Client: The target is an RNA-binding S4 domain-containing protein from Alphaproteobacteria.

Target sequence: MRRPEESPPERLRIDVWLWRARVARTRALAVGLVQSGHVRVNGQRVRAPGHGLKRGDVLTIALSAAVRVLRVAEFGERRGPAAEAQALFEELGDGDGRLA

Starting nanobody, numbered sequentially along the chain: QVQLQESGGGLVQAGGSLRLSCAASGFTISDYTIGWYRQAPGKEREFVAAIFDDGLLFYADSVKGRFTISRDNAKNTVYLQMNSLKPEDTAVYYCAAVRVRGRRGTEYWGQGTQVTVSS

Structure prediction before any mutation:
Amino acid sequence: MRRPEESPPERLRIDVWLWRARVARTRALAVGLVQSGHVRVNGQRVRAPGHGLKRGDVLTIALSAAVRVLRVAEFGERRGPAAEAQALFEELGDGDGRLA
Amino acid sequence: QVQLQESGGGLVQAGGSLRLSCAASGFTISDYTIGWYRQAPGKEREFVAAIFDDGLLFYADSVKGRFTISRDNAKNTVYLQMNSLKPEDTAVYYCAAVRVRGRRGTEYWGQGTQVTVSS
């Protein structure tokens, strides 16, 4: 099977990214998180599920079980297993004092 | 200089209450998201509660209904009121302040305060 020759996309919809990164279990839940104001991108609240993320964007995500601060590292190509999903972001704020 | 200082920890019997304080110096606490986290021996640190700069509140499911986070801007302090305490709430409690501006952020942590709940 030949590897595609296309360049990686420069942007990815935030609802797709949240789903691929396993922040949300389903695409519909990812849409709901964004529309309800639970997500900030680079410190600004975002409500459009089609908002285009860039690599390096910093997300703050308010979940019922956690507040997470994630730097977008990659977009991936699918919703893969947990280890693949963890490669899509760097978790920030783990007590080492470094956010950028 | 910038500092977060936790206080109010101690030993309490199950069913009791404690109020933790997280006092900030060197920055304005209301510009930050302030979170409480806890770590029991041999376990990973876990989220407890947070108050965002715009006033939104979030709680872990395990503490919802028992713990209340609040902010006093005049005292530059965030509180965690802990009621109906259980032995499983035993941990070192840390507060953290996080602010994201653009693609950069600032994070401060306190030193922690021990909470021990005896049966």
């Amino acid at each position: 099977m030949r590897r595609p020759e296309e360049s990686p996309p420069e942007r990815l919809r935030i609802d797709v990214w949240l789903w691929r990164a396993r922040v949300a279990r389903t695409r519909a839940l990812a849409v709901g998180l964004v529309q309800s104001g639970h997500v900030r991108v680079n410190g600004q609240r975002v409500r459009a599920p089609g908002h285009g993320l860039k690599r390096g964007d910093v997300l703050t995500i308010a979940l019922s079980a956690a507040v997470r601060v994630l730097r977008v590292a990659e977009f991936g190509e699918r919703r893969g297993p947990a280890a693949e999903a963890q490669a899509l972001f760097e978790e920030l704020g783990d007590g080492d004092g470094r956010l950028a | 200089q910038v500092q977060l200082q936790e206080s109010g920890g101690g030993l309490v019997q199950a069913g009791g209450s404690l109020r933790l304080s997280c006092a900030a110096s060197g920055f304005t606490i209301s510009d930050y998201t302030i979170g409480w986290y806890r770590q029991a021996p041999g376990k990973e640190r876990e989220f407890v509660a947070a108050i965002f700069d715009d006033g939104l509140l979030f709680y872990a499911d395990s503490v919802k209904g028992r713990f209340t986070i609040s902010r006093d801007n005049a005292k530059n302090t965030v509180y965690l009121q802990m009621n109906s305490l259980k032995p499983e709430d035993t941990a070192v409690y840390y507060c953290a302040a996080v602010r994201v501006r653009g693609r950069r952020g600032t994070e401060y942590w306190g030193q922690g305060t021990q909470v021990t709940v005896s049966s």

Consultant: All structures and binding effects here are predictions from modelled interfaces, not measurements.

Client: How does round one fare, with p.Leu56Pro and p.Phe58Tyr in the binder's CDR2?

Consultant: It scores below the starting design, our reference until a variant beats it. Binder Leu56 grazes target Arg45, and Phe58 rests against target His38 and Ala62. The variant has no reliable pose, and neither edit can be blamed individually.

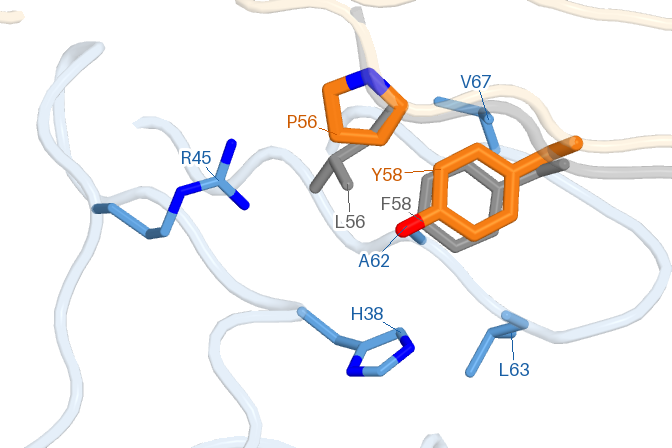
Edits p.Leu56Pro and p.Phe58Tyr near target His38, Arg45 and Ala62, with old side chains gray, new ones orange and target residues blue. Here and below, any dashes link polar atoms that lie close in one sampled model; the description keeps to bonds found in a majority of the models.

Client: What about p.Phe52Leu, also in CDR2?

Consultant: Predicted binding is weaker. The binder's ring covers target Arg40, Thr60 and Ala62. Leucine's placement is uncertain, but it may cover that surface less well.

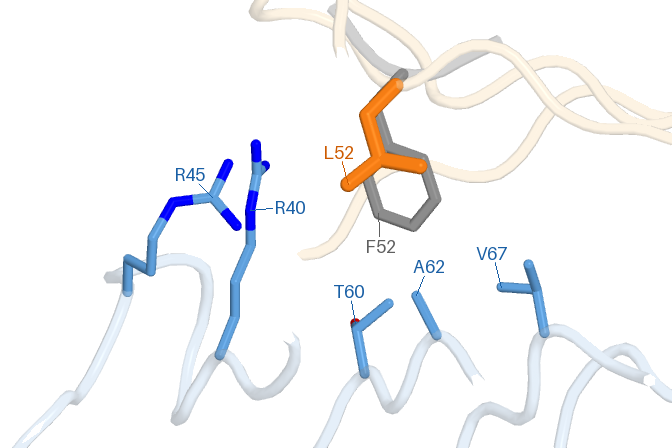
Edit p.Phe52Leu beside target Arg40, Thr60 and Ala62.

Client: And p.Phe52Ile with p.Arg103Gly in CDR3?

Consultant: The predicted effect is strongly negative. The binder gives up both that ring and an arginine that lies against target Gly56 and forms a salt bridge with Asp57. Either loss could matter, and the new contacts are unresolved.

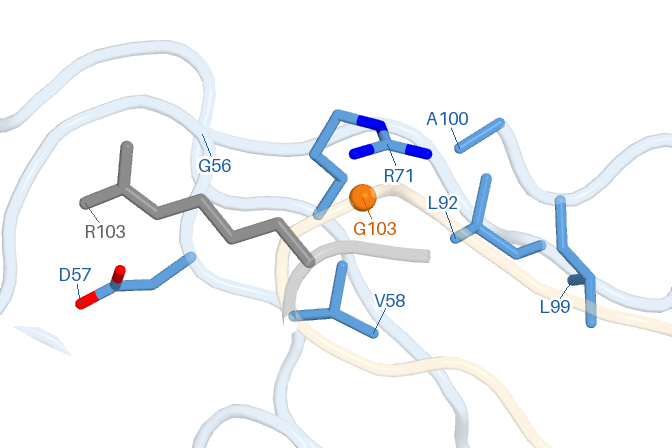
Edit p.Arg103Gly, overlaid on the earlier pose, near target Gly56, Asp57 and Arg71.

Client: What does p.Arg103Glu do?

Consultant: It scores below the reference. Binder Arg103 sits near both target Lys54, a like charge, and Asp57, its salt-bridge partner. Glutamate could suit the lysine but probably repels the aspartate, though no dependable pose confirms this.

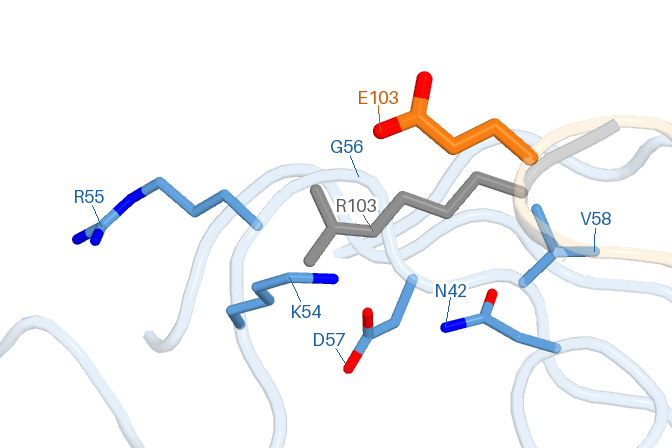
Edit p.Arg103Glu near target Lys54 and Asp57.

Client: Next door in CDR3, how about p.Gly102Ser?

Consultant: Predicted binding is much weaker. Binder Gly102 makes a backbone-to-backbone hydrogen bond with target Asn42. Serine cannot be placed confidently; the loop may need glycine's small size or flexibility here.

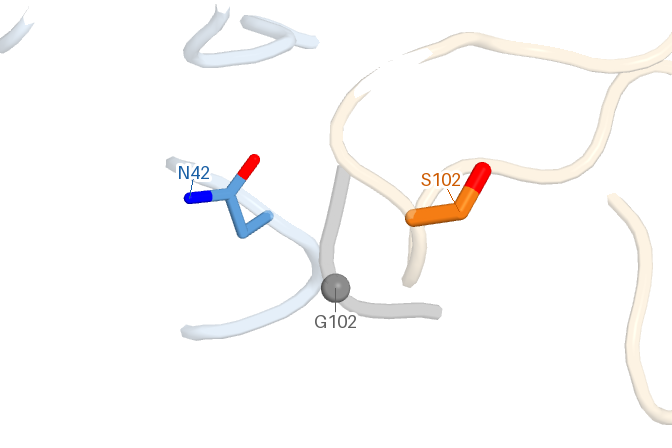
Edit p.Gly102Ser beside target Asn42.

Client: And p.Gly105Tyr, further along CDR3?

Consultant: The predicted effect is positive, making this the reference. Glycine only brushes target Leu99 and Ala100, whereas tyrosine reaches target Val69 and Leu92, plausibly burying more hydrophobic surface. Binder Trp109 also gains contact with target Leu99, while binder Arg104 leaves target Ala100.

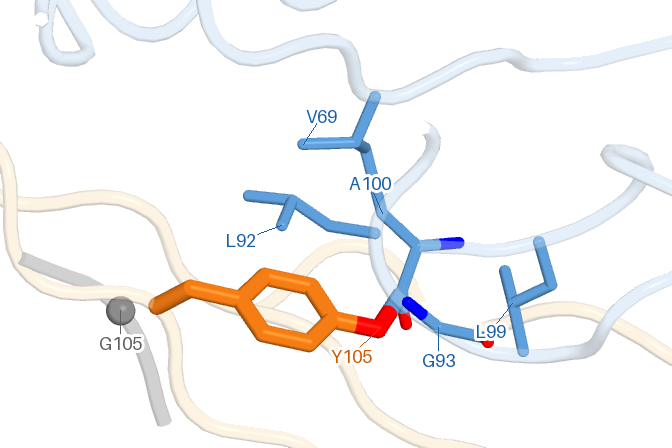
Edit p.Gly105Tyr among target Val69, Leu92 and Leu99.

Client: With Tyr105 kept, what comes of p.Asp53Thr and p.Phe58Val in CDR2?

Consultant: This round scores far below the reference. It removes binder Asp53's salt bridge to target Arg40 and the ring against target His38 and Ala62. No trustworthy pose emerges, and the two effects cannot be separated.

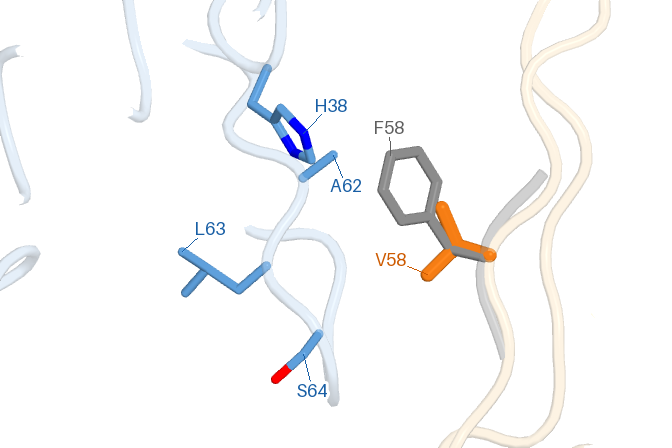
Edit p.Phe58Val, overlaid on the earlier pose, near target His38 and Ala62.

Client: Suppose p.Phe58Val comes with p.Phe52Ile instead?

Consultant: Again, predicted binding is much weaker. Between them, the binder's two rings touch target His38, Arg40, Thr60, Ala62 and Val67. Shrinking both may leave that patch poorly covered, although the new arrangement is uncertain.

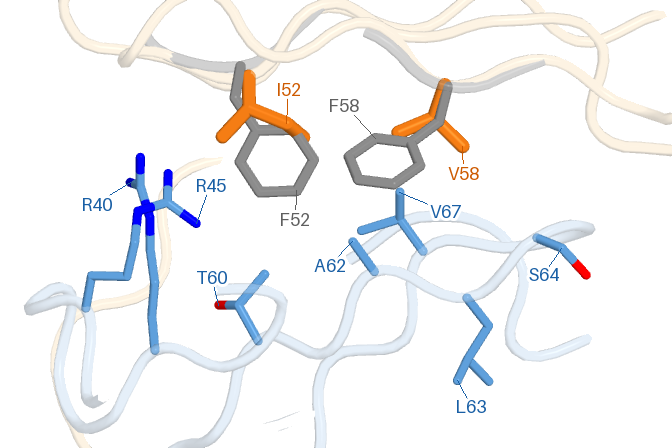
Edits p.Phe52Ile and p.Phe58Val, overlaid on the earlier pose, near target Arg40, Thr60, Ala62 and Val67.

Client: What about p.Asp53Gln alone?

Consultant: Its predicted effect is negative. The binder's aspartate pairs with target Arg40, while neutral glutamine hardly reaches it. That suggests the charge matters, and polarity alone is not enough.

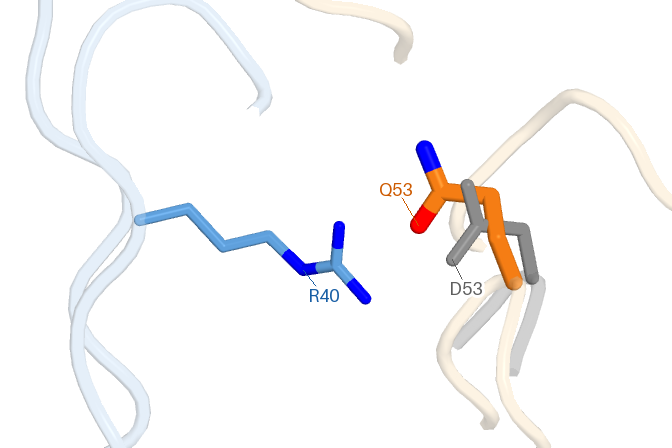
Edit p.Asp53Gln beside target Arg40.

Client: How do p.Leu56Trp and p.Arg103Gln fare together?

Consultant: They score above the reference, and both carry forward. Where leucine skims target Gly37 and Arg45, the broad tryptophan ring lies against target His38, Arg45 and Ala62. Binder Gln103 trades the salt bridge for hydrogen bonds to target Asp57 and the Gly56 backbone, keeping its own backbone bond to target Arg71.

Elsewhere, binder Phe58 gains target Leu63 and Val67, binder Phe52 loses target Ala62 and Val67, and binder Trp109 loses target Leu99. The benefit could come from either edit or both.

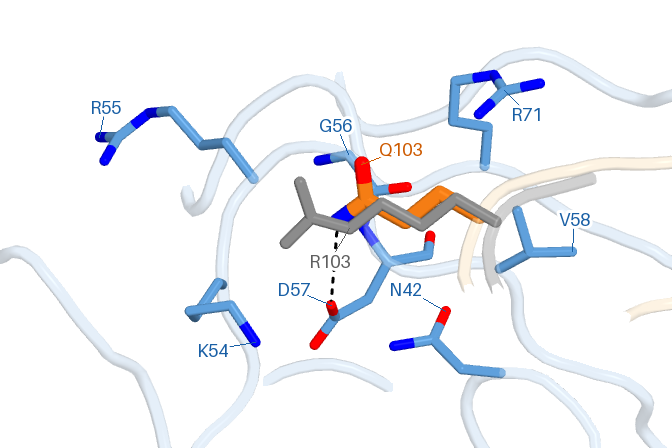
Edit p.Arg103Gln near target Gly56, Asp57 and Arg71.

Client: From there, what about p.Trp56Leu with p.Gly102Arg?

Consultant: Predicted binding is weaker. Leucine again makes only glancing contact where tryptophan packs. Binder Arg102 keeps the backbone bond to target Asn42, but binder Phe58 loses target Leu63 and Val67, and binder Gln103 loses its bond to target Gly56. Reduced packing is a plausible cause, though arginine may contribute.

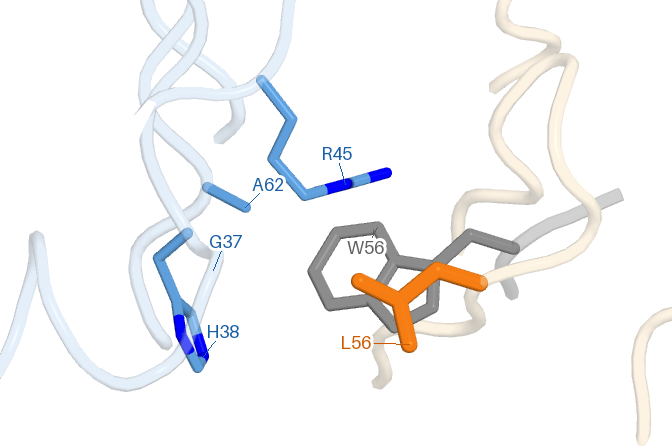
Edit p.Trp56Leu near target Gly37, His38, Arg45 and Ala62.

Client: And p.Trp56Tyr with p.Gly102Arg?

Consultant: That pair scores far below the reference. Tyrosine offers a hydrogen bond to target His38 in place of tryptophan's broad contact. Binder Arg102 now scarcely meets target Asn42, and Gln103 again loses its bond to target Gly56. Since the previous round also has Arg102, tyrosine appears less suitable than leucine in this setting.

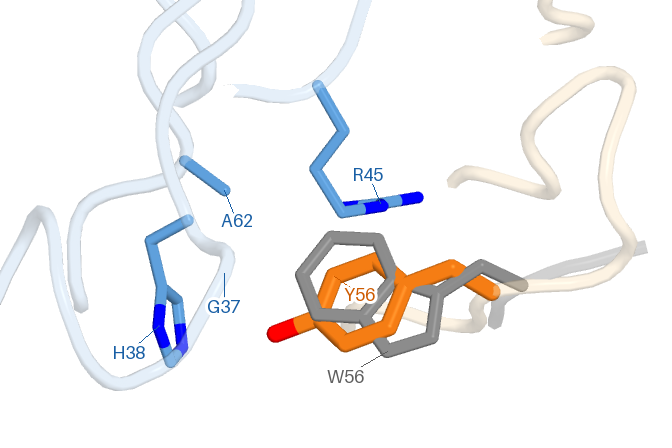
Edit p.Trp56Tyr near target His38, Arg45 and Ala62.

Client: What does p.Thr33Tyr do in CDR1?

Consultant: The predicted effect is neutral, so the reference stands. Threonine has no steady partner, while tyrosine touches target Val67. Binder Gln103 loses its bond to target Gly56, perhaps offsetting the gain.

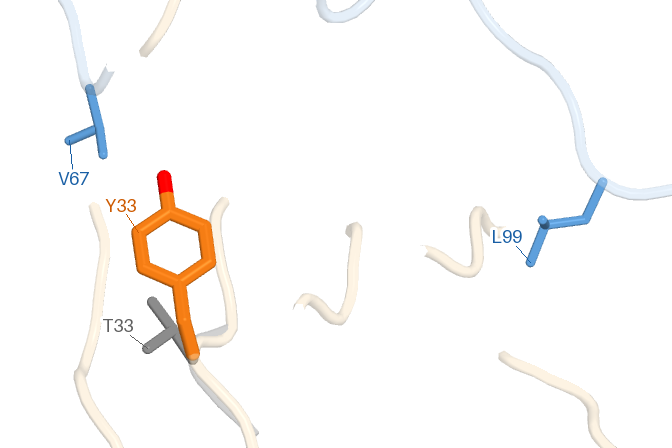
Edit p.Thr33Tyr near target Val67 and Leu99.

Client: Back in CDR2, how about p.Phe52Asp?

Consultant: It scores below the reference. Aspartate forms salt bridges with target Arg40 and Arg45, but the ring's packing against target Arg40 and Thr60 is gone. Binder Trp56 also exchanges target Ala62 for Gly37, and binder Phe58 loses target Leu63. The added charge pairs apparently cannot replace the aromatic surface.

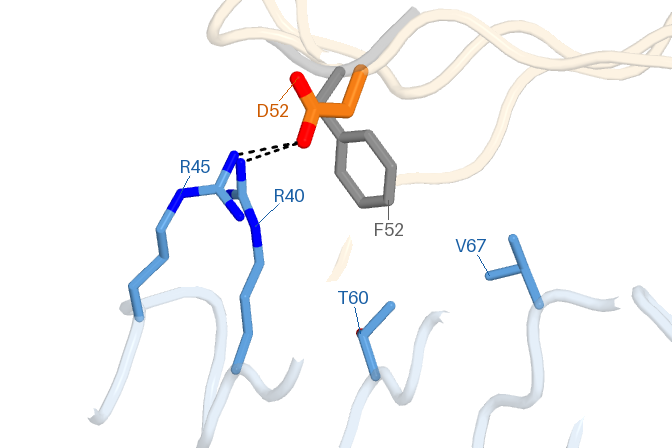
Edit p.Phe52Asp beside target Arg40, Arg45 and Thr60.

Client: And p.Gly35Ser in CDR1?

Consultant: Predicted binding is essentially unchanged, and the edit is not kept. Neither residue makes steady contact with the target, which may explain the indifference.

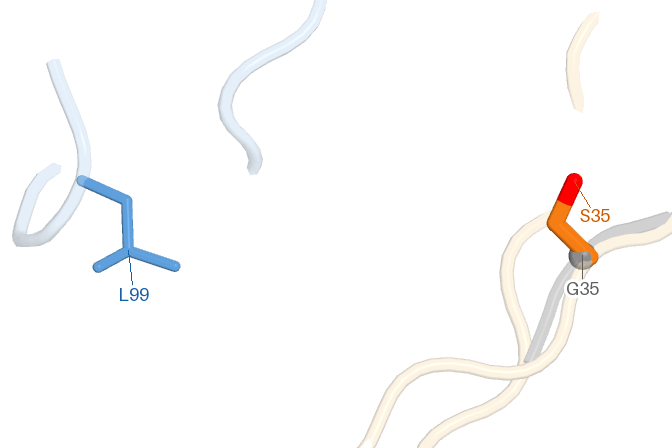
Edit p.Gly35Ser with target Leu99.

Client: What happens with p.Tyr105Val in CDR3?

Consultant: It scores about level with the reference, so tyrosine stays. The ring contacts target Val69, Leu92 and Gly93, while valine contacts target Val58 and Leu92. Hydrophobic contact around Leu92 seems to matter more than aromaticity.

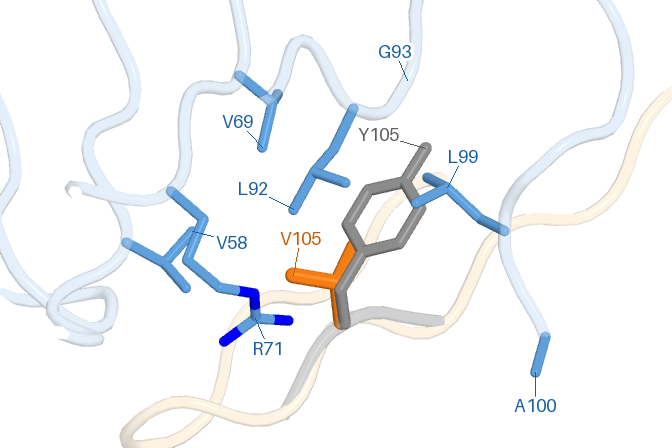
Edit p.Tyr105Val among target Val58, Val69, Leu92 and Gly93.

Client: What about p.Phe58Val by itself?

Consultant: Predicted binding is stronger, and this becomes the reference. The pose shifts, moving binder position 58 from target Ala62, Leu63 and Val67 to Ala65, Ala66 and Val67. Binder Phe52 regains target Ala62 and Val67, and binder Lys64 hydrogen-bonds to the backbone of target Ser64. In exchange, binder Trp56 loses target Ala62, and Gln103 its bond to target Gly56.

The smaller side chain may let the binder settle differently. The earlier rounds containing this edit also alter binder Asp53 or Phe52 and lack Trp56 and Gln103, so they cannot show valine's own effect.

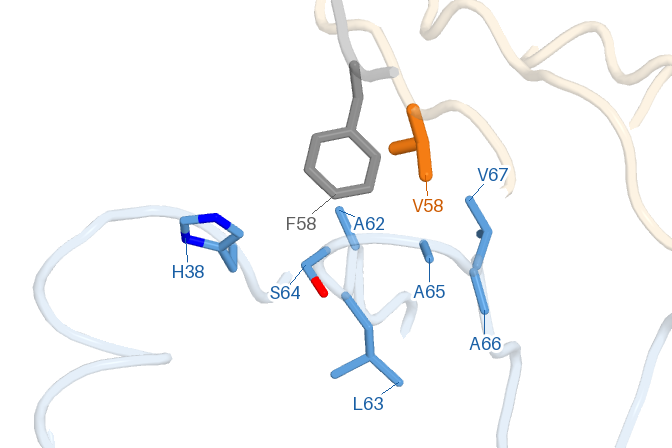
Edit p.Phe58Val near target Ala62, Leu63, Ala65, Ala66 and Val67.

Client: Which design ranks highest overall?

Consultant: The one carrying p.Leu56Trp, p.Phe58Val, p.Arg103Gln and p.Gly105Tyr. It scores far above the start, with a confidently modelled interface.

Its sequence: QVQLQESGGGLVQAGGSLRLSCAASGFTISDYTIGWYRQAPGKEREFVAAIFDDGWLVYADSVKGRFTISRDNAKNTVYLQMNSLKPEDTAVYYCAAVRVRGQRYTEYWGQGTQVTVSS

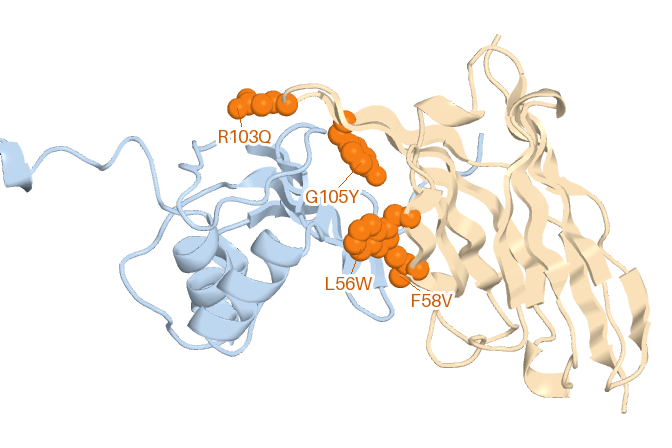
The final complex, with the target pale blue, the binder pale orange and side chains that differ from the start as orange spheres.

Client: So what does this target want from a binder?

Consultant: In CDR2, the predictions favor aromatic Phe52 over target Thr60, Ala62 and Val67, and acidic Asp53 facing target Arg40. Bulky Trp56 and compact Val58 suit each other, though tryptophan's contribution is never isolated. In CDR3, they favor Gly102 against target Asn42, a hydrogen-bond donor at 103 for target Asp57, and a hydrophobic side chain at 105 near target Leu92. Binder Phe47, Val100 and Trp109 add packing, and Asp54 adds salt bridges, but no round varies them.

The predictions argue against removing the binder's ring at 52, neutralizing 53, adding a side chain at 102 or placing a negative charge at 103.